# Changing a minibinder against a Leifsonia DUF1834 protein

The target was a DUF1834 family protein from Leifsonia, or possibly one domain of it. Its site combined a helical surface with the exposed edge of a β-strand. The starting binder, 66 residues long, laid a helix against the first and paired a strand with the second.

Target sequence: MSDITAIERRFVHWSDRDLPSIRAGLAEAVVAELAEESGDDARWYGGGTAALDVTNVEDGKLVRRNAKSVRREKYRGVVHVALARRNAQPFDAEKLDRVVLVLLAEASSGFDVDLERGIASVEGHASLDRVWDVSVPELNDLMPDHDPETEGNIRNVLFTFEQLAPYQVWPRDRAARAATAE

Starting binder: MDEDFEVTLSLEVNVSSDDNPSVFDKISDIPADTSLKEILRIIIRLFRASDADRFSFRIRRTYRRR

Backbone model:
């Protein structure tokens, strides 16, 4: 096996990591840190095997959270949430208690390989703008009316900052500042 | 495989805000098998320990022949 081929194989395990994968990981890390602050026994599953990302115990009760990386739609001042491609329905309250929406503004990342120097790099930047923690029933109530038989699967949902303001958990001092996001 | 490689892993993080100068941190000698998710958690912990709203990072793996 040639030296070039061996080096390429060793670098590739991060080459499959693009911006959406990094953004998802950052969102999960944020939720894990907040769960350590809000309750006991916080656990980050980090799993590709389940929709469940983070649990903790709040007031003696297990809380099951999914973390969603979301973005600000630049020209309309709304929050854009990408849903799973196959889901025509809102979130399932039997499997999850809460959905945490993590707004990472201006997020980008890149991957670079310098084979002569044997260096692989991932670079990125982001701003943590806001985090909303919404119960599944409340989030489903915010979802638009939808008839999957006539309208197909919901792939994306837009929420206003005003709709989400009651659920803001970070920054705490900025909960009253939801009026500035208009 | 024709040669062994020594692998090192490092992380650079800058955190900043409009009001404060940027703070730089570099962590060398991270175990080479540390997962990307563990590194992202370190980034978020460094970010949350500061009074900042922005961060940037560089994660670097270096492969050297022995």
């Amino acid at each position: 096996m040639s030296d070039i081929t061996a080096i390429e194989r060793r670098f590739v395990h991060w080459s499959d990591r693009d911006l959406p994968s990094i953004r998802a990981g950052l969102a999960e890390a944020v939720v894990a840190e907040l769960a350590e602050e809000s309750g006991d026994d916080a656990r980050w599953y980090g799993g590709g095997t389940a929709a469940l990302d983070v649990t903790n115990v709040e007031d003696g009760k297990l809380v099951r959270r999914n973390a969603k990386s979301v973005r600000r739609e630049k020209y309309r001042g709304v929050v854009h949430v990408a849903l799973a491609r196959r889901n025509a329905q809102p979130f399932d309250a039997e499997k999850l208690d809460r959905v945490v929406l993590v707004l990472l503004a201006e997020a980008s990342s890149g991957f670079d390989v310098d084979l002569e120097r044997g260096i692989a790099s991932v670079e990125g930047h982001a701003s943590l703008d806001r985090v909303w923690d919404v119960s599944v029933p409340e989030l489903n109530d915010l979802m638009p009316d939808h008839d999957p038989e006539t309208e197909g699967n919901i792939r994306n949902v837009l929420f206003t900052f005003e709709q989400l303001a009651p659920y803001q958990v970070w920054p705490r001092d900025r909960a009253a500042r939801a009026a500035t996001a208009e | 495989m024709d040669e062994d490689f020594e692998v090192t892993l490092s992380l650079e993080v800058n955190v900043s805000s409009d009001d404060n100068p940027s703070v730089f941190d570099k962590i060398s000698d991270i175990p080479a098998d540390t997962s990307l998710k563990e590194i992202l958690r370190i980034i978020i912990r460094l970010f949350r320990a500061s009074d900042a709203d922005r961060f940037s990072f560089r994660i670097r793996r270096t492969y050297r022949r022995r």

Nothing was measured in the lab, and every structure and outcome was computed. Each mutant was made from the baseline, the best design so far, and compared with it.

## 1. Phe57Glu

Binder Phe57 packed against target Glu123 and Gly124 and made a backbone hydrogen bond to Gly124. The Phe57Glu mutant looked like a far worse binder in the prediction. It had no reliable placement on the target, perhaps because a charged group could not replace the ring's broad nonpolar surface.

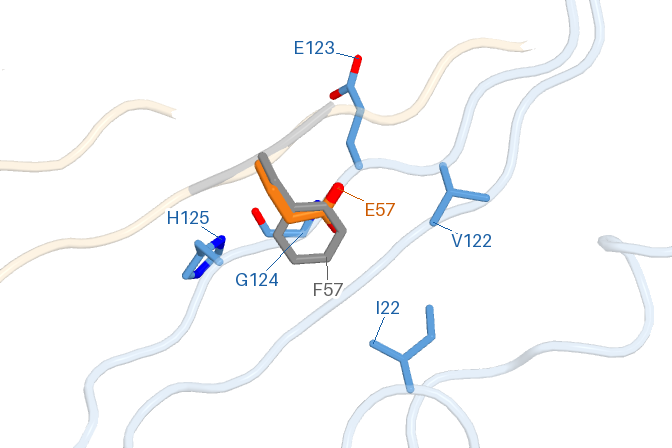
Phe57Glu overlaid on the baseline pose, with the old side chain gray, the new one orange, and target residues including Glu123 and Gly124 blue. In every panel, a dashed line is a polar contact in that particular model; some don't hold up in repeat predictions, and the text doesn't count them.

## 2. Ser50Ala

Binder Ser50 sat in a loop without lasting target contact. With Ser50Ala, predicted binding was about as strong as before. Alanine also stayed clear of the target, so the hydroxyl probably mattered little.

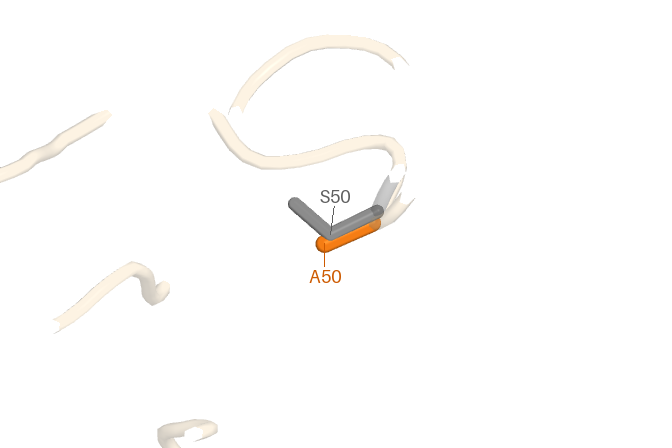
Ser50Ala, with no target residue near enough to draw.

## 3. Arg60Lys

Arg60, on the binder's pairing strand, rested against target Ile119. According to the model, Arg60Lys left binding essentially unaffected. Lysine kept the contact, as might be expected of another long, positive side chain.

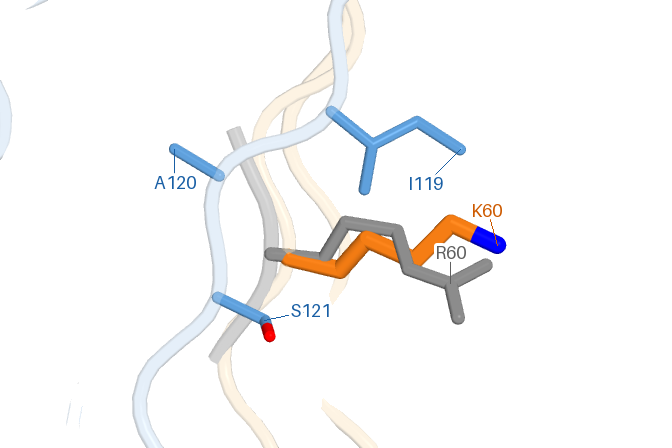
Arg60Lys beside target Ile119, Ala120 and Ser121.

## 4. Arg60Met

The same arginine, lying against target Ile119, became methionine. Arg60Met was predicted to make the binder stickier, and this mutant became the baseline. Methionine touched the same residue, so the contacts alone did not explain the gain. An uncharged chain may have suited the nonpolar isoleucine better than arginine or lysine did.

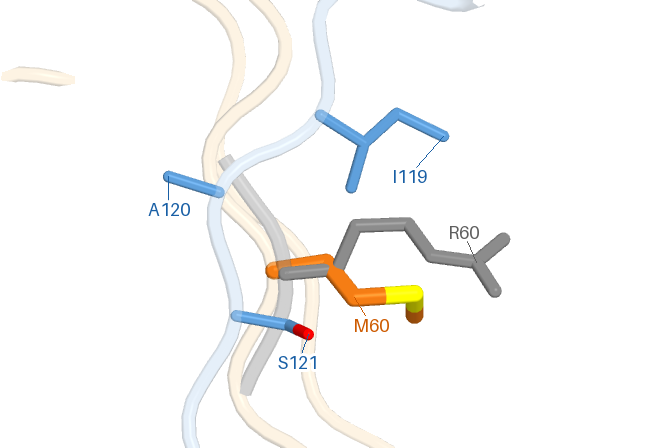
Arg60Met beside target Ile119, Ala120 and Ser121.

## 5. Phe5Gly and Arg41Leu

Binder Phe5 packed against target Ala6, Ile7 and Arg10, while helix residue Arg41 formed salt bridges with target Glu33 and Glu36 and touched Trp44. This mutant looked like a much poorer binder in the model. Gly5 only grazed target Arg10, which also lost its salt bridge to binder Asp2. Leu41 touched target Ala29, Glu33 and Trp44 but could not pair with the acids. Either change could have been responsible.

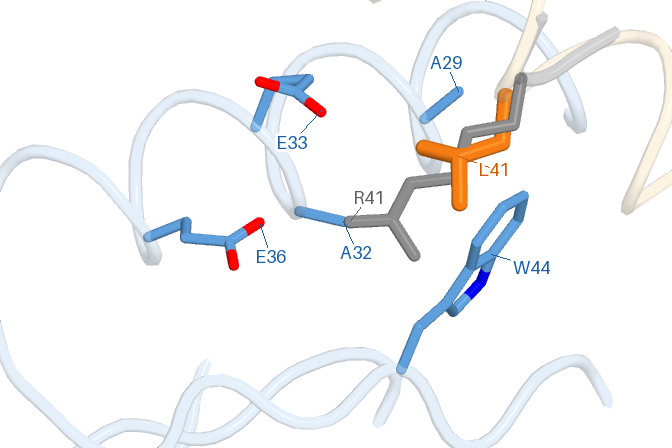
Arg41Leu among target Ala29, Glu33, Glu36 and Trp44.

## 6. Asp53Asn

Binder Asp53 made a backbone hydrogen bond to target Leu128 at one end of the strand pairing. With Asp53Asn, computed binding was weaker than the baseline's. The hydrogen bond survived, leaving no clear explanation, though the negative charge may have been useful near target Arg177.

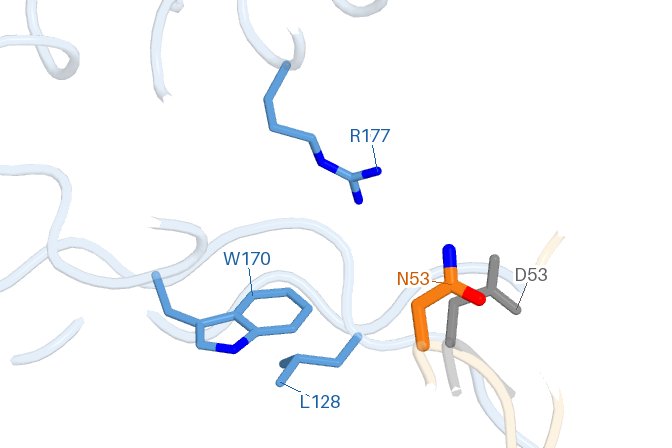
Asp53Asn near target Leu128, Trp170 and Arg177.

## 7. Ala32Phe and Arg41Gln

Binder loop residue Ala32 brushed target Trp14, and Arg41 bridged target Glu33 and Glu36. According to the model, these changes sharply decreased binding. Phe32 found no stable contact, Gln41 kept only target Trp44, and binder Met60 left target Ile119. Losing the salt bridges was a plausible cause, although Arg41 was never changed alone.

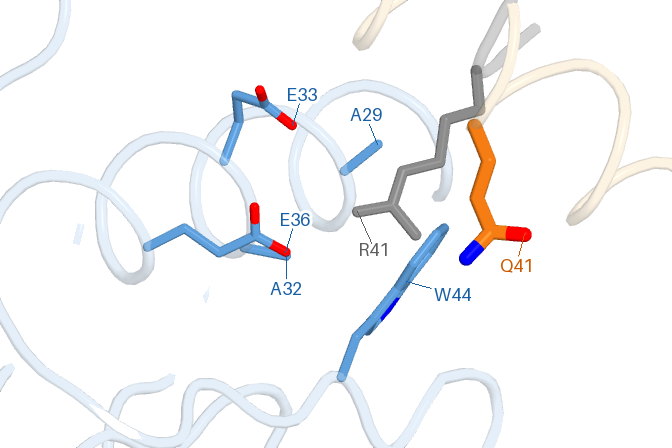
Arg41Gln among target Glu33, Glu36 and Trp44.

## 8. Phe57Leu

Binder Phe57, which lay over target Glu123 and Gly124, became leucine. Phe57Leu was predicted to make the binder far less sticky. No dependable pose emerged, suggesting that nonpolar character was not enough. A large, flat ring may fit especially well over a glycine, which has no side chain.

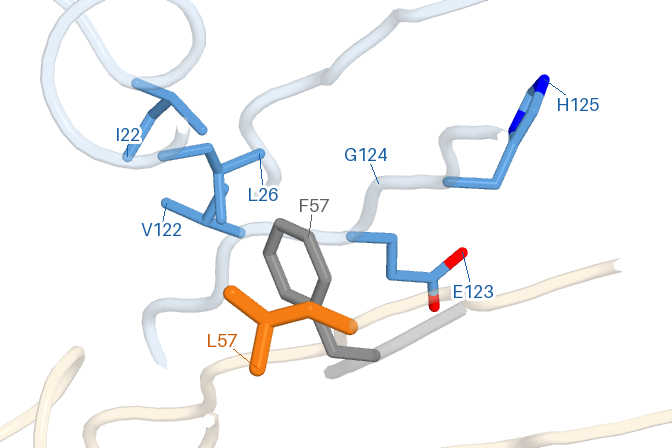
Phe57Leu overlaid on the baseline pose near target Ile22, Leu26, Glu123 and Gly124.

## 9. Leu36Phe and Tyr63Arg

Binder Leu36 nestled among target Trp14, Ser15, Leu19 and Ile22. Binder Tyr63 packed against target Ile7 and Arg10 and bonded to the Gly118 backbone. The mutant looked like a worse binder in the prediction. Phe36 exchanged target Ser15 and Leu19 for Asp18, and Arg63 kept only the backbone bond. Poorer fit at either position, or repulsion from target Arg10, could have contributed.

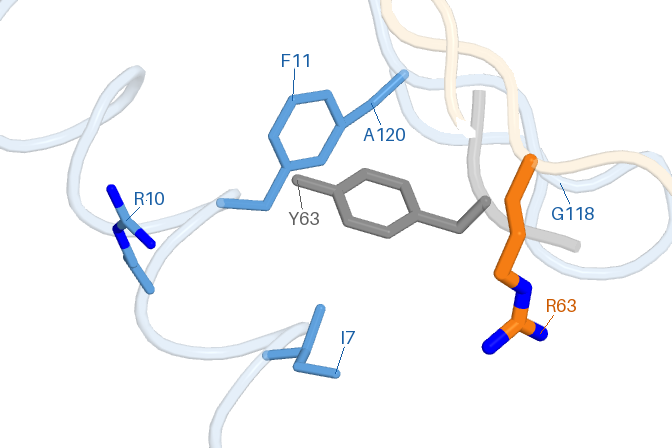
Tyr63Arg near target Ile7, Arg10 and Gly118.

## 10. Ser35Phe

Ser35, in a binder loop, made only glancing contact with target Trp14. With Ser35Phe, predicted binding was much weaker. The ring found no steady partner, binder Leu9 and Leu36 lost target Trp14, and binder Asp53 lost its bond to target Leu128. The added bulk may have shifted how the binder sat.

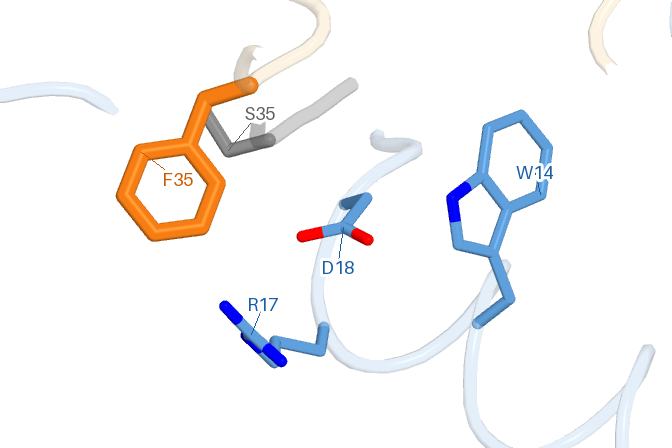
Ser35Phe near target Trp14, Arg17 and Asp18.

## 11. Leu36Tyr and Ile59Phe

Binder Leu36 and Ile59 both touched target Trp14, with Leu36 also reaching Ser15, Leu19 and Ile22, and Ile59 bonding to the Val122 backbone. According to the model, these changes greatly decreased binding. Phe59 preserved its contacts, but Tyr36 kept only target Ile22, and several contacts shifted elsewhere. Two larger rings may have crowded this region.

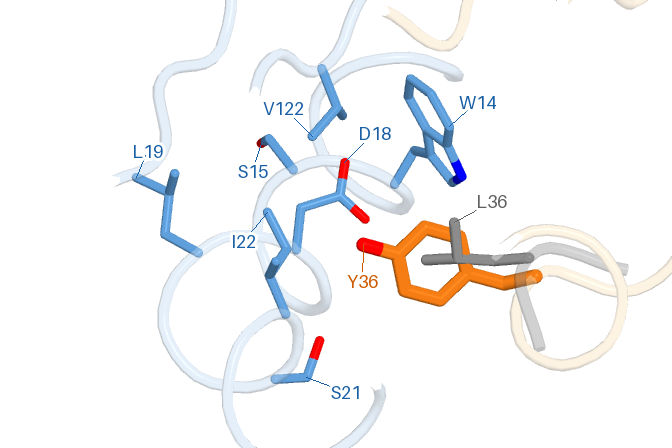
Leu36Tyr near target Trp14, Ser15, Leu19 and Ile22.

## 12. Phe57Asn

Here asparagine replaced the binder ring that covered target Glu123 and Gly124. Phe57Asn made the modelled binder far less sticky. As with glutamate and leucine, no reliable pose was found. Charged, nonpolar and neutral polar replacements had all fared badly, pointing to the ring's size and shape.

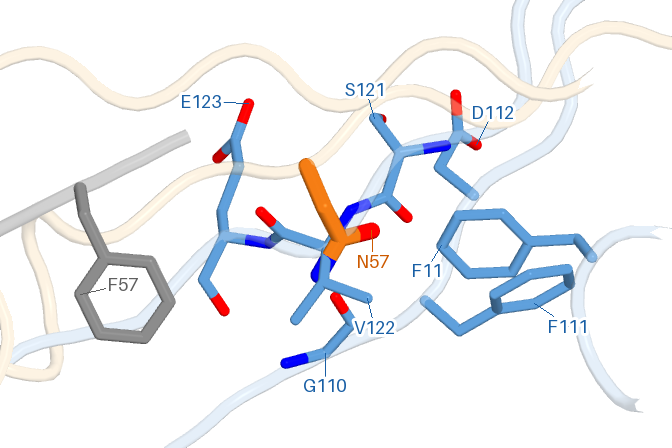
Phe57Asn overlaid on the baseline pose near target Phe11, Val122 and Glu123.

## 13. Phe47Leu and Phe55Tyr

Binder Phe47 packed against target Leu128, while Phe55 touched target Leu26 and Ala126 and bonded to the latter's backbone. The mutant looked like a far weaker binder in the model. Leu47 scarcely reached target Leu128, whereas Tyr55 kept its contacts. The cost could have come from lost packing, a hydroxyl in nonpolar surroundings, or both.

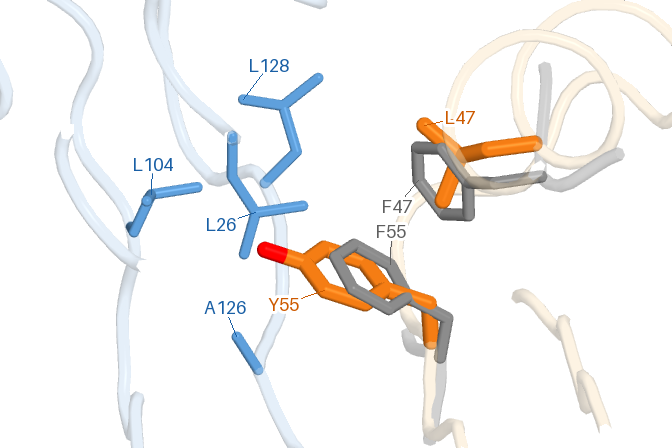
Phe47Leu and Phe55Tyr near target Leu26, Ala126 and Leu128.

## 14. Arg54Met

Arg54, on the binder's pairing strand, lay against target Ser127. With Arg54Met, computed binding was weaker. Methionine kept that contact, while the distant binder residues Leu9 and Ile59 lost target Trp14, for no evident reason. The swap that had helped beside an isoleucine may have been less suited to a polar serine.

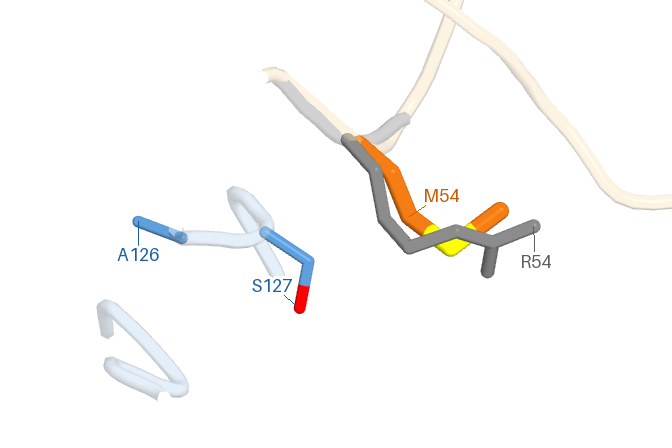
Arg54Met beside target Ala126 and Ser127.

## 15. Leu40Val

Leu40, in the binder helix, packed against target Gly25 and Leu26. According to the model, Leu40Val markedly decreased binding. Valine touched the same residues, so no missing contact explained the drop. Being shorter and β-branched, it may have filled the space less well and destabilized the helix.

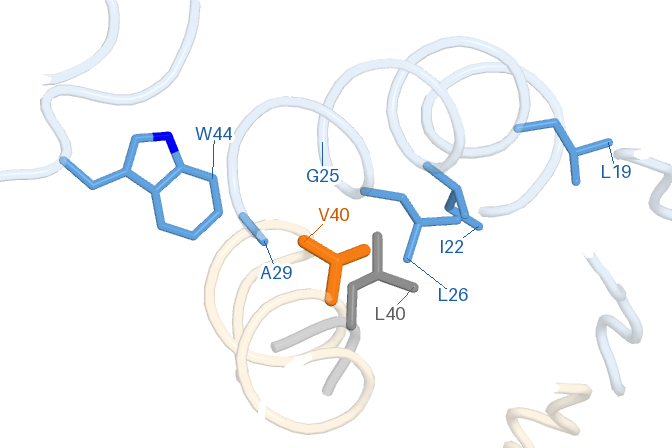
Leu40Val near target Ile22, Gly25, Leu26 and Ala29.

## 16. Leu40Glu and Arg41Phe

Binder Leu40 covered target Gly25 and Leu26, and its neighbor Arg41 paired with target Glu33 and Glu36. These changes were predicted to make the binder much less sticky. The mutant had no trustworthy pose. Putting a charge on a nonpolar patch and removing one from an acidic patch could each have hurt.

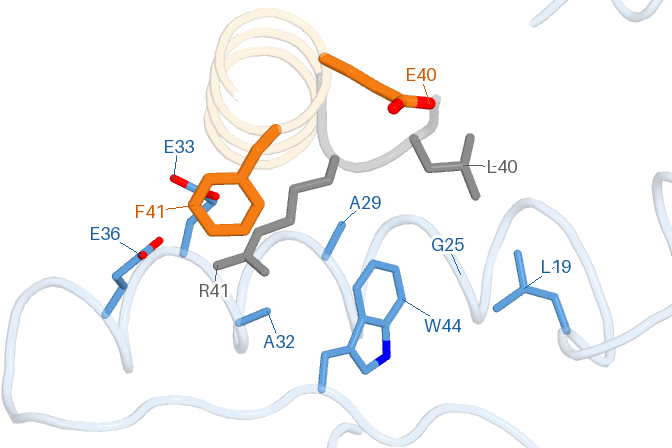
Leu40Glu and Arg41Phe overlaid on the baseline pose near target Gly25, Glu33, Glu36 and Trp44.

## 17. Phe55Ala

Binder Phe55 packed against target Leu26 and Ala126. The Phe55Ala mutant looked like a worse binder in the prediction. The backbone bond to Ala126 remained, but the packing vanished, and binder Ser56 lost target His125. The ring probably supplied nonpolar contact that strand pairing could not replace.

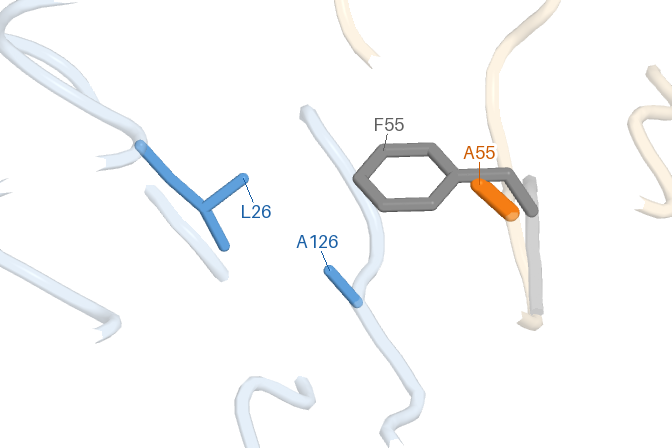
Phe55Ala near target Leu26 and Ala126.

## 18. Val23Arg and Arg48Phe

Binder Val23 had no lasting target contact, and helix residue Arg48 formed a salt bridge with target Glu37. With both changed, predicted binding was stronger, and the mutant became the baseline. Arg23 stayed away from the target, while Phe48 packed against target Val30, Glu33, Leu34 and Trp170. This largely nonpolar patch probably outweighed the lost salt bridge and a few lost contacts, including that of binder Met60 with target Ile119, although neither change was tested alone.

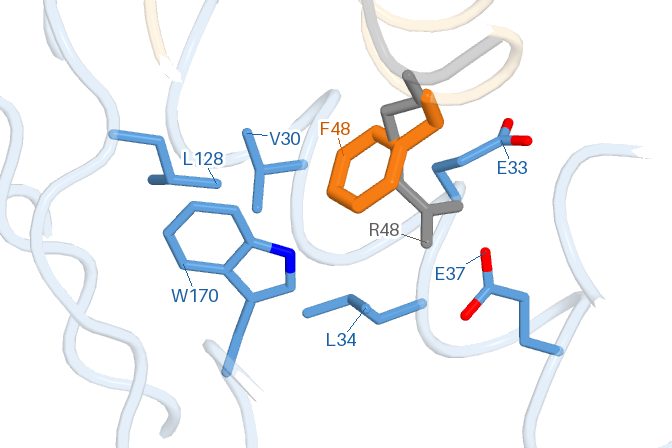
Arg48Phe among target Val30, Glu33, Leu34, Glu37 and Trp170.

## What this target wants from a binder

The best design carried Val23Arg, Arg48Phe and Arg60Met. It was predicted to bind better than the start, with a confidently modelled interface.

Final binder: MDEDFEVTLSLEVNVSSDDNPSRFDKISDIPADTSLKEILRIIIRLFFASDADRFSFRIMRTYRRR

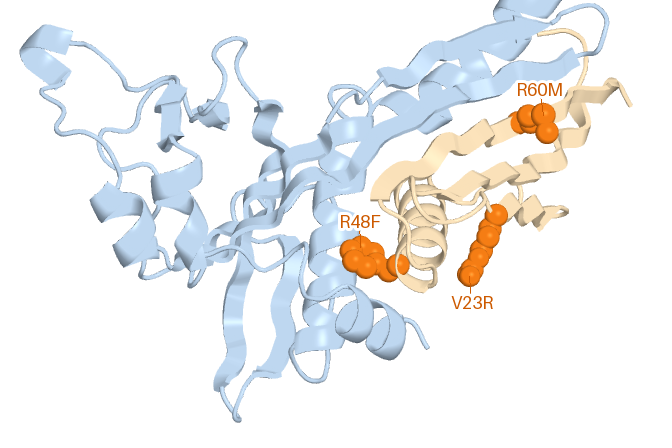
The final complex, with the target pale blue, the binder pale orange and the changed side chains as orange spheres.

The predictions favored a binder strand paired along target Gly118 to Leu128, backed by well-fitted nonpolar side chains. Single changes supported phenylalanine at binder position 57 over target Gly124, phenylalanine at 55 and leucine at 40 against target Leu26, and methionine at 60. They also favored keeping binder Asp53 and Arg54.

Paired changes gave less certain support to binder Arg41 beside target Glu33 and Glu36, Leu36 against target Trp14, and aromatic rings at 5, 47, 48 and 63. The ring at 48 appeared to suit the patch formed by target Val30, Leu34 and Trp170.

The predictions argued against shrinking the side chains at binder positions 40, 55 and 57, adding bulk at 35 and possibly 36, or giving up the positive charge at 41. Nonpolar replacements were favored only where they met a nonpolar part of the target.